Reading the interface between an antibody and a phasin domain

The starting design is an antibody Fv that sits against a helical stretch of a phasin domain-containing protein from Gammaproteobacteria. Every structure here is computed rather than measured, so read each binding effect as a prediction.

Target: MFEKMMTDMQAMMKPYQENLGGKQFQPISNLMILQAKTLEKLGSEQTRFYTECVEAITKQVENITKTTDKSKLQEAQVNFAQDMQSRVSRLFKTNMDIITEARENATSEVEALKTQAKAKA

Starting design: VH: QVQLQESGPGLVAPSQSLSITCTVSGFSLTKYKVNWVRQPPGKGLEWLGMIGKGGSAAYNSALKSRLSISKDNSKSQVFLKMNSLHTDDTARYYCARQQLSYLDYWGQGTTLTVSS VL: DIVLTQSPASLSASVGETVTITCRASGNILFSLAWYQQKQGKSPQLLVYYAFILEDGVPSRFSGSGSGTQYSLKINSLQPEDFGSYYCQHDDGDSLTFGGGTKLEIK

Backbone model:
């Protein structure tokens, strides 16, 4: 996913090379900043997910060691599996939100590059 | 409580113009895009266009020459205008709020009939 | 310029059956797909977004799946209130595209 985003950005940058520091460079600089911010958001959410999962696993281990009834142990494991699945779903949703917003912002910057190319031609 | 409600003329003659208003409540037009979608009787959904948070509009390329979408943020209203109506434009017209890439709230729609 | 092709165009099934509706995209849409239900005479309602995520209040008998260009909506244990039309949708950033729809009729 990130490799494709990097490759797409490199392809978009080739036709618009060179006037570093000019207004023509601004959309390319904005795309690089957007990529860095998107990676930061995704990394932060991944870290939060892992931290919360470790905490949930720790609680489950404590629950298992306190429970002697086999049917209650099975219920606790089912509830834990459902909770973990819900956490994965929330991470997926959050990542899709971040990626979708990044694509909308990138589309705006690509349109700015196309407008500058037309003005030059 | 998020709500969208369409209001329009109901019946219009061919070659005339359509104007439909979408009145929204429970959210700000500066924070969400709003889309126009129509549905001819017995047919599927057709996207017409949208108005962005900043007031830029985009349109279905097949209909672009006849469409104009605008909004008034202070009145919480989105406007659809369509010129040069045909009988094929007979449909139910919806406005819908866009949350990133999907339409989470829809109006109940207003029916337009184009007939002589 | 993504085109969505739904199949089947119509489907008849009995209460209690499991049905699957498919949506094929002309290019990779990377899970950016939503499903809508439209009951007769009503507005469309969001069921699923990001291919898998159920909207709040949607019964768990609905599920979405797929990747790349191929996506599906599955309805387990079909109920009388599930009949109507179903649409998939993708957002290209500056336009939206709907599938042609699938009409689900209960026998």
């Amino acid at each position: 996913m990130f490799e494709k985003m990097m490759t797409d950005m490199q392809a978009m940058m080739k036709p618009y090379q060179e006037n570093l520091g000019g207004k023509q460079f601004q959309p390319i600089s904005n795309l690089m900043i957007l990529q860095a911010k998107t990676l930061e958001k995704l990394g932060s959410e991944q870290t939060r997910f892992y931290t919360e999962c470790v905490e949930a696993i720790t609680k489950q281990v404590e629950n298992i060691t306190k429970t002697t009834d086999k049917s209650k142990l099975q219920e606790a494991q089912v509830n834990f599996a459902q909770d973990m699945q819900s956490r994965v779903s929330r991470l997926f949703k959050t990542n899709m939100d971040i990626i979708t917003e990044a694509r909308e912002n990138a589309t705006s910057e690509v349109e700015a590059l196309k407008t500058q190319a037309k003005a030059k031609a | 409580q998020v709500q969208l409600q369409e209001s329009g003329p109901g019946l219009v003659a061919p070659s005339q113009s359509l104007s439909i208003t979408c009145t929204v409540s429970g959210f700000s037009l500066t924070k969400y895009k709003v889309n126009w979608v129509r549905q001819p009787p017995g047919k599927g959904l057709e996207w017409l266009g949208m108005i962005g948070k900043g007031g830029s509009a985009a349109y279905n390329s097949a209909l672009k020459s006849r469409l104009s979408i605008s909004k008034d943020n202070s009145k919480s209203q989105v406007f659809l205008k369509m010129n040069s109506l045909h009988t094929d434009d007979t449909a139910r017209y919806y406005c819908a709020r866009q949350q990133l890439s999907y339409l989470d709230y829809w109006g109940q729609g207003t029916t337009l009939t184009v007939s002589s | 310029d993504i085109v969505l092709t739904q199949s089947p165009a119509s489907l008849s099934a009995s209460v209690g059956e499991t049905v699957t509706i498919t949506c094929r995209a002309s290019g990779n849409i990377l899970f950016s797909l939503a499903w809508y239900q439209q009951k007769q005479g009503k507005s469309p309602q969001l069921l699923v977004y990001y291919a898998f995520i159920l909207e709040d209040g949607v019964p768990s008998r609905f599920s979405g799946s797929g990747s790349g260009t191929q996506y599906s909506l599955k309805i387990n244990s079909l109920q009388p209130e599930d009949f109507g039309s179903y649409y998939c949708q993708h957002d290209d950033g500056d336009s939206l595209t709907f599938g042609g729809g699938t009409k689900l009729e209960i026998k």

Binder residues carry H: for the heavy chain or L: for the light chain, target residues have no prefix, and numbering is sequential along each chain.

The light chain covers a hydrophobic patch formed by Phe92 and Met96. L:Phe31 touches both, while L:Phe52 and L:Ile53 rest on Phe92. L:Tyr50, in CDR-L2, spans Phe92, Lys93, Met96 and Asp97 and hydrogen bonds to Asp97. The surface beyond is more polar: H:Leu100 lies across Asp97, Thr100 and Glu101, and H:Lys33 forms a salt bridge with Glu104, which also has the like charge of L:Asp91 nearby.

Following H:K33W/H:L100G/L:I29Y, the complex shows greatly impaired predicted binding. Tryptophan cannot replace the salt bridge to Glu104, glycine removes the CDR-H3 leucine's packing, and L:Ile29 has no stable contact to lose. The heavy-chain losses are the likelier causes, but the mutant cannot be placed reliably on the target. The starting design remains the baseline.

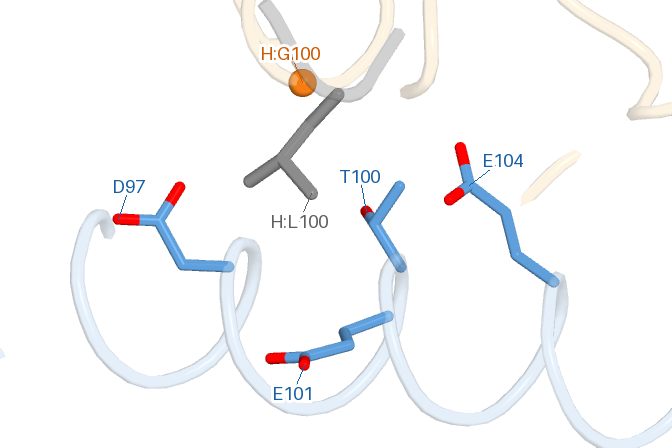
H:L100G is overlaid on the earlier pose near Asp97, Thr100 and Glu101, with the old side chain gray, the new one orange and target residues blue. In every panel, a dashed line is a polar contact in that particular model; a bond that most other predictions lack is treated as absent in the text.

The modeled complex suggests that L:L30F/L:I53M, versus the baseline, tightens binding. In CDR-L1, L:Phe30 only grazes Met96, where leucine grazed Arg103 as well. L:Met53 keeps the isoleucine's contacts with Phe92 and Lys93. Flexible methionine may fit that surface more comfortably, though such similar contacts do not really explain the gain. Both mutations enter the baseline.

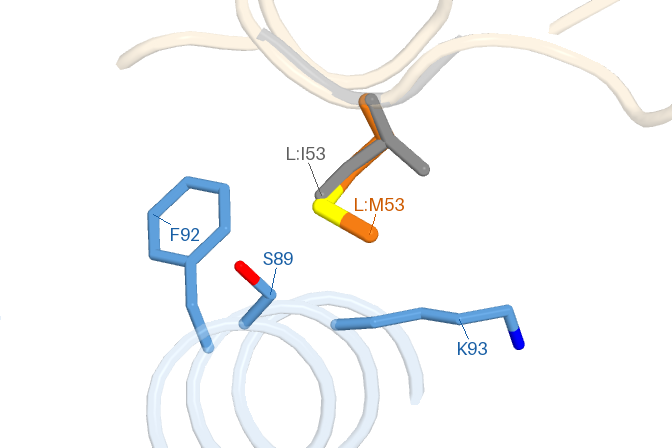
L:I53M appears beside Ser89, Phe92 and Lys93, with the old binder overlaid on the mutant's pose.

Swapped into the baseline, H:L100F/L:F31M/L:Y50L severely impairs predicted binding. The light chain gives up two aromatic rings on Phe92 and Met96, along with the hydrogen bond to Asp97, while a bulkier ring replaces H:Leu100. No dependable pose emerges to separate these effects, and the mutant is discarded.

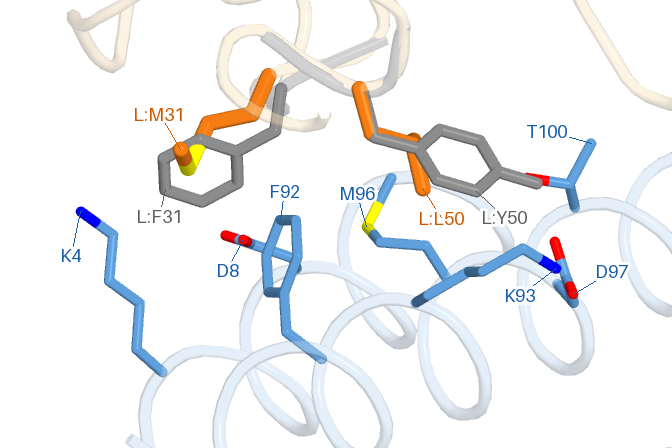
L:Y50L and L:F31M are overlaid on the earlier pose around Phe92, Met96 and Asp97.

I'd call L:Y49I/L:Y50A/L:D91N a heavy loser for predicted binding. In the baseline, the framework residue L:Tyr49 leans on Lys93, and L:Asp91 now makes a backbone hydrogen bond with Arg103. The mutant's placement is uncertain, but alanine is far too small to cover what L:Tyr50 covers, which makes it a reasonable suspect. The baseline stands.

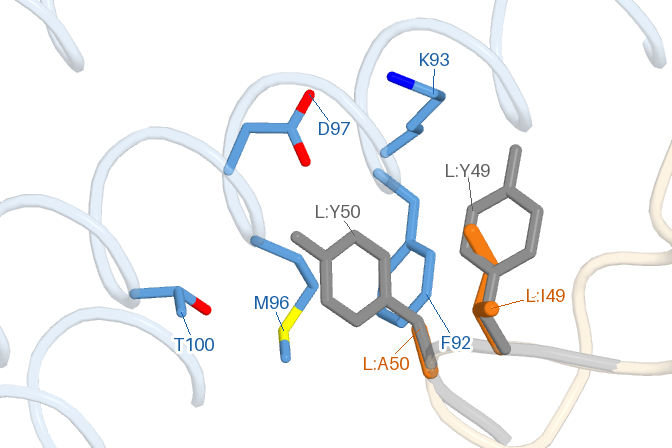
L:Y50A and L:Y49I are overlaid on the earlier pose near Phe92, Lys93 and Asp97.

The model suggests that L:S32V/L:F52I/L:G93V leaves affinity higher than before. In CDR-L3, L:Val93 packs against Arg103 and Thr107, where glycine hardly reached Arg103. L:Val32 brushes Thr100 and Arg103 as well as Met96, and L:Ile52 still rests on Phe92. Elsewhere, L:Tyr50 gains a hydrogen bond to Thr100 as H:Leu100 loses contact with it. Arginine and threonine both offer carbon surface despite being polar, so L:Val93 plausibly contributes by covering it. All three mutations carry forward.

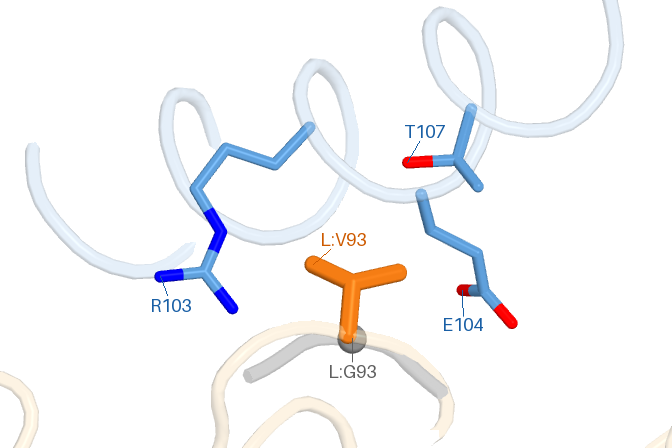
L:G93V is shown with Arg103, Glu104 and Thr107.

Incorporating L:F30Y/L:Y50N is expected to reduce affinity sharply. The binder adopts another pose, with L:Tyr30 on Phe2 and L:Asn50 touching Ile33 and hydrogen bonding to Ser29 and Asn30. Asparagine retains hydrogen-bonding ability but lacks the broad ring that probably helps hold the original site. New contacts need not mean a better interface, and neither mutation is kept.

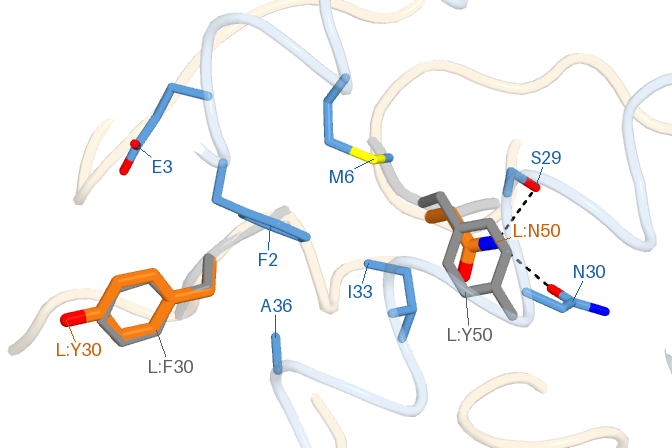
L:Y50N and L:F30Y appear near Phe2, Ser29, Asn30 and Ile33, with the old binder overlaid on the mutant's pose.

Following L:F31V/L:D91Y/L:D94T, the modeled complex shows impaired binding. L:Val31 still reaches Phe92 and Met96, while L:Thr94 loses the aspartate's faint contact with Thr107. L:Asp91, which by now holds Arg103 through both a salt bridge and a backbone hydrogen bond, becomes a tyrosine that packs and hydrogen bonds with Glu104. L:Asp92 takes over the salt bridge and H:Leu100 regains Thr100, but L:Tyr50 loses its bond to that threonine. The exchange apparently costs more than it returns, so the baseline stays.

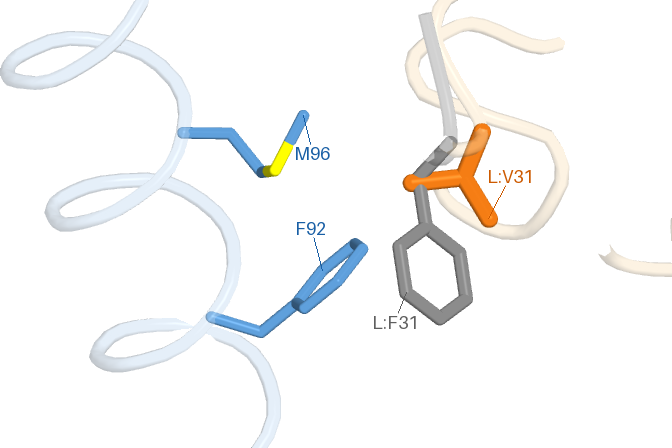
L:F31V is shown with Phe92 and Met96.

The modeled complex suggests that H:L100Y/L:Y49W greatly loosens binding. Both mutations enlarge side chains already touching the target, H:Leu100 at Asp97 and Glu101 and L:Tyr49 at Lys93. Crowding is possible, though there is no trustworthy pose to confirm it. Both are dropped.

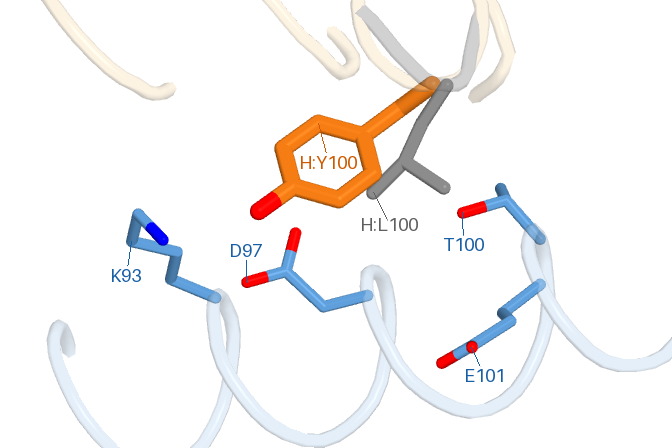
H:L100Y is overlaid on the earlier pose near Asp97, Thr100 and Glu101.

Swapped into the baseline, H:L100F/L:F31I strongly impairs predicted binding. It alters the packing on Asp97 and Glu101 together with that on Phe92 and Met96, and the binder finds no convincing placement. Mutants with glycine or an aromatic ring in place of H:Leu100 have all behaved this way. Leucine's intermediate size may therefore matter, although other mutations always accompany the change. The baseline is unchanged.

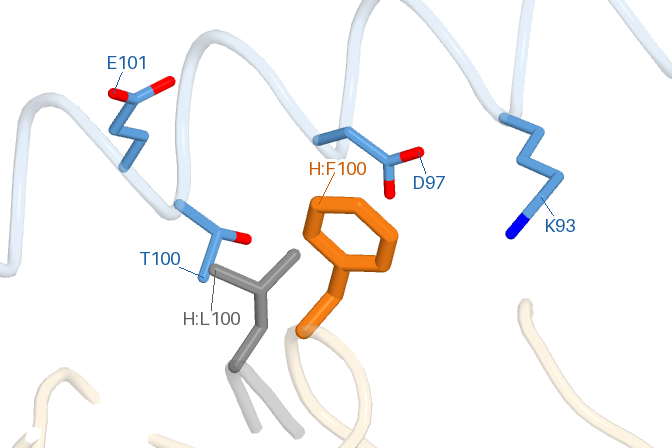
H:L100F is shown with Lys93, Asp97, Thr100 and Glu101.

I'd call H:S101T/L:D94L a winner for predicted binding. H:Thr101, with its extra methyl group, settles against Thr100, which serine only skimmed. L:Leu94 packs against Thr107 and Glu111, where aspartate merely brushed Thr107, and neighboring L:Val93 now reaches Glu104 too. Fuller packing probably helps, as may removing a negative charge near Glu111, but the individual contributions are unknown. Both mutations join the baseline.

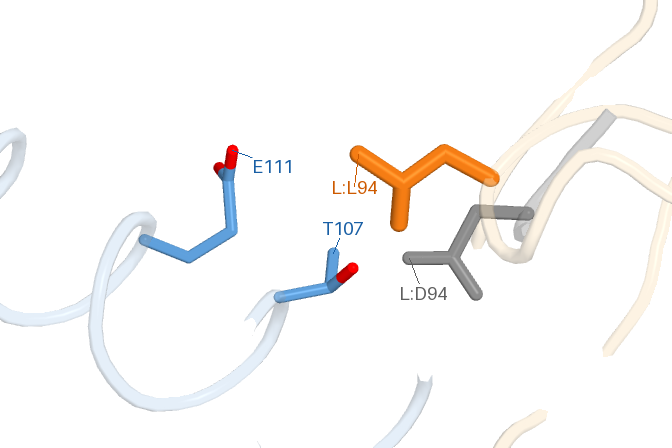
L:D94L is shown with Thr107 and Glu111.

The model suggests that L:F31L/L:Y49F leaves affinity about where it was. L:Leu31 keeps Phe92 but loses Met96, and L:Phe49 stays on Lys93 while L:Tyr50 slips off that lysine. At least in this combination, the ring of L:Phe31 and the hydroxyl of L:Tyr49 seem dispensable. With no clear gain, the baseline is retained.

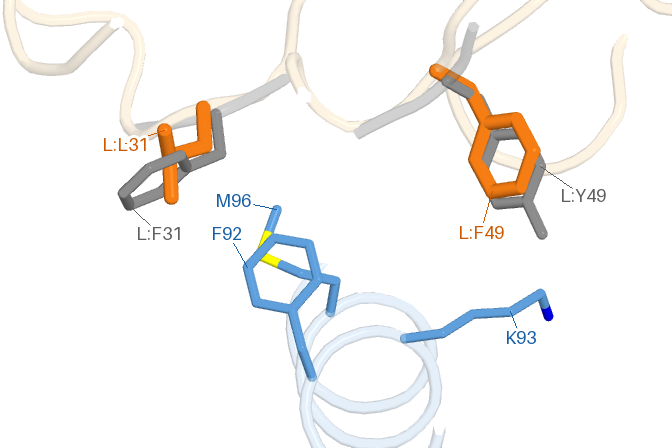
L:F31L and L:Y49F are shown with Phe92, Lys93 and Met96.

Incorporating L:Y50F/L:D92N is predicted to reduce affinity steeply. Phenylalanine lacks the hydroxyl that bonds to Asp97 and Thr100, and asparagine removes a negative charge close to Arg103. The binder relocates, putting L:Phe50 on Asn30, Ile33 and Leu34, while L:Asn92 hydrogen bonds with Lys37 and, through backbone, Lys41. Losing the hydroxyl may destabilize the original pose, but the charge change could share the blame. Neither carries forward.

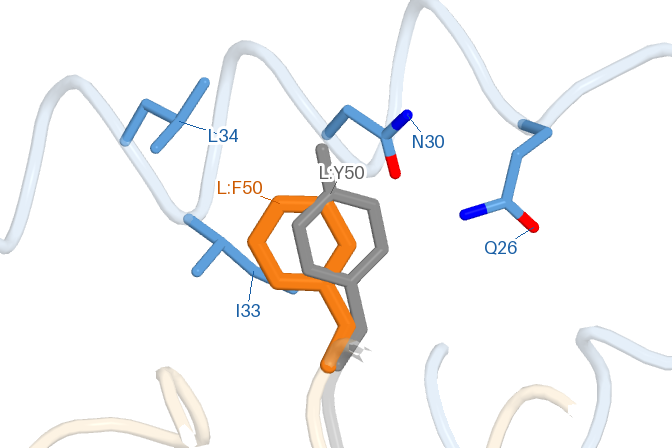
L:Y50F appears near Asn30, Ile33 and Leu34, with the old binder overlaid on the mutant's pose.

Following L:F31V/L:Y50R, the complex shows much weaker computed binding. Both positions leave the Phe92 and Met96 patch for Ile33, and L:Arg50 hydrogen bonds to Ser29 and Asn30. Arginine might look like a partner for Asp97, yet it does not pair with it here. Since an earlier mutant carrying L:F31V stayed on the patch, losing the tyrosine is the likelier cause of the move. The baseline holds.

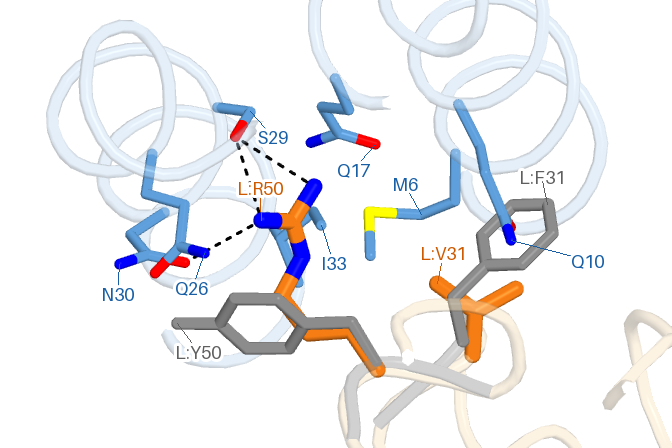
L:Y50R and L:F31V appear near Ser29, Asn30 and Ile33, with the old binder overlaid on the mutant's pose.

The modeled complex suggests that L:Y50F/L:D92L/L:V93G loosens binding drastically. This time L:Phe50 stays on Phe92, Met96 and Asp97, but without the tyrosine's hydrogen bonds or its Lys93 contact. L:Gly93 gives up the valine's packing, and L:Leu92, like the aspartate, only grazes Arg103. L:Phe30 picks up Asp8, while H:Lys33 loses its salt bridge to Glu104. Several losses probably add up even though the ring stays at the site, and the mutant is rejected.

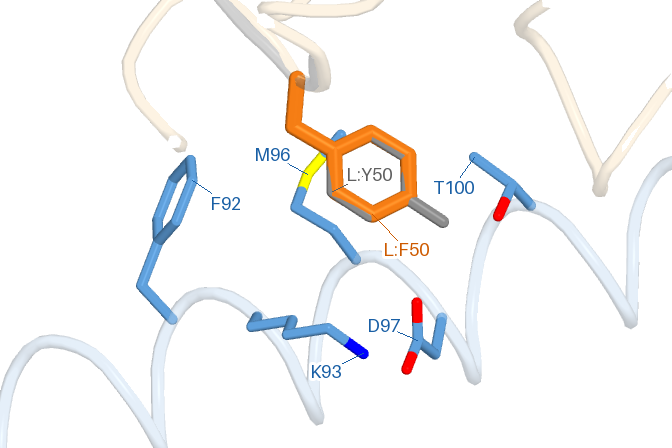
L:Y50F appears near Phe92, Met96, Asp97 and Thr100, with the old binder overlaid on the mutant's pose.

The best design overall carries H:S101T/L:L30F/L:S32V/L:F52I/L:I53M/L:G93V/L:D94L. It is predicted to bind far better than the starting design, with a confidently modeled interface.

Final design: VH: QVQLQESGPGLVAPSQSLSITCTVSGFSLTKYKVNWVRQPPGKGLEWLGMIGKGGSAAYNSALKSRLSISKDNSKSQVFLKMNSLHTDDTARYYCARQQLTYLDYWGQGTTLTVSS VL: DIVLTQSPASLSASVGETVTITCRASGNIFFVLAWYQQKQGKSPQLLVYYAIMLEDGVPSRFSGSGSGTQYSLKINSLQPEDFGSYYCQHDDVLSLTFGGGTKLEIK

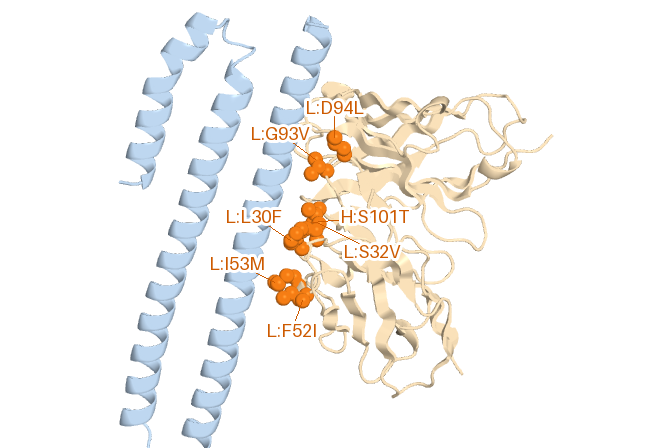
The final complex shows the target in pale blue and the binder in pale orange, with side chains that differ from the start as orange spheres.

Against this target, the predictions favor keeping L:Tyr50, whose ring covers the Phe92 and Met96 patch while its hydroxyl bonds to Asp97 and Thr100. Around it they favor hydrophobic side chains, with some freedom of shape: L:Phe31, L:Ile52 and L:Met53 on Phe92, and an aromatic ring such as L:Tyr49 on Lys93. Farther along, they favor modestly sized side chains that pack against polar residues, namely H:Leu100 on Asp97 and Glu101, H:Thr101 on Thr100, and L:Val93 and L:Leu94 around Thr107. Complementary charges complete the interface, with H:Lys33 and H:Lys53 paired to Glu104 and L:Asp91 to Arg103.

Because no mutation is tested alone, these preferences are inferred from combinations. The predictions argue most consistently against replacing L:Tyr50, even with phenylalanine, and against exchanging H:Leu100 for glycine or an aromatic residue. More tentatively, they discourage giving up the charged partners of Arg103 and Glu104 or stripping the packing from CDR-L3.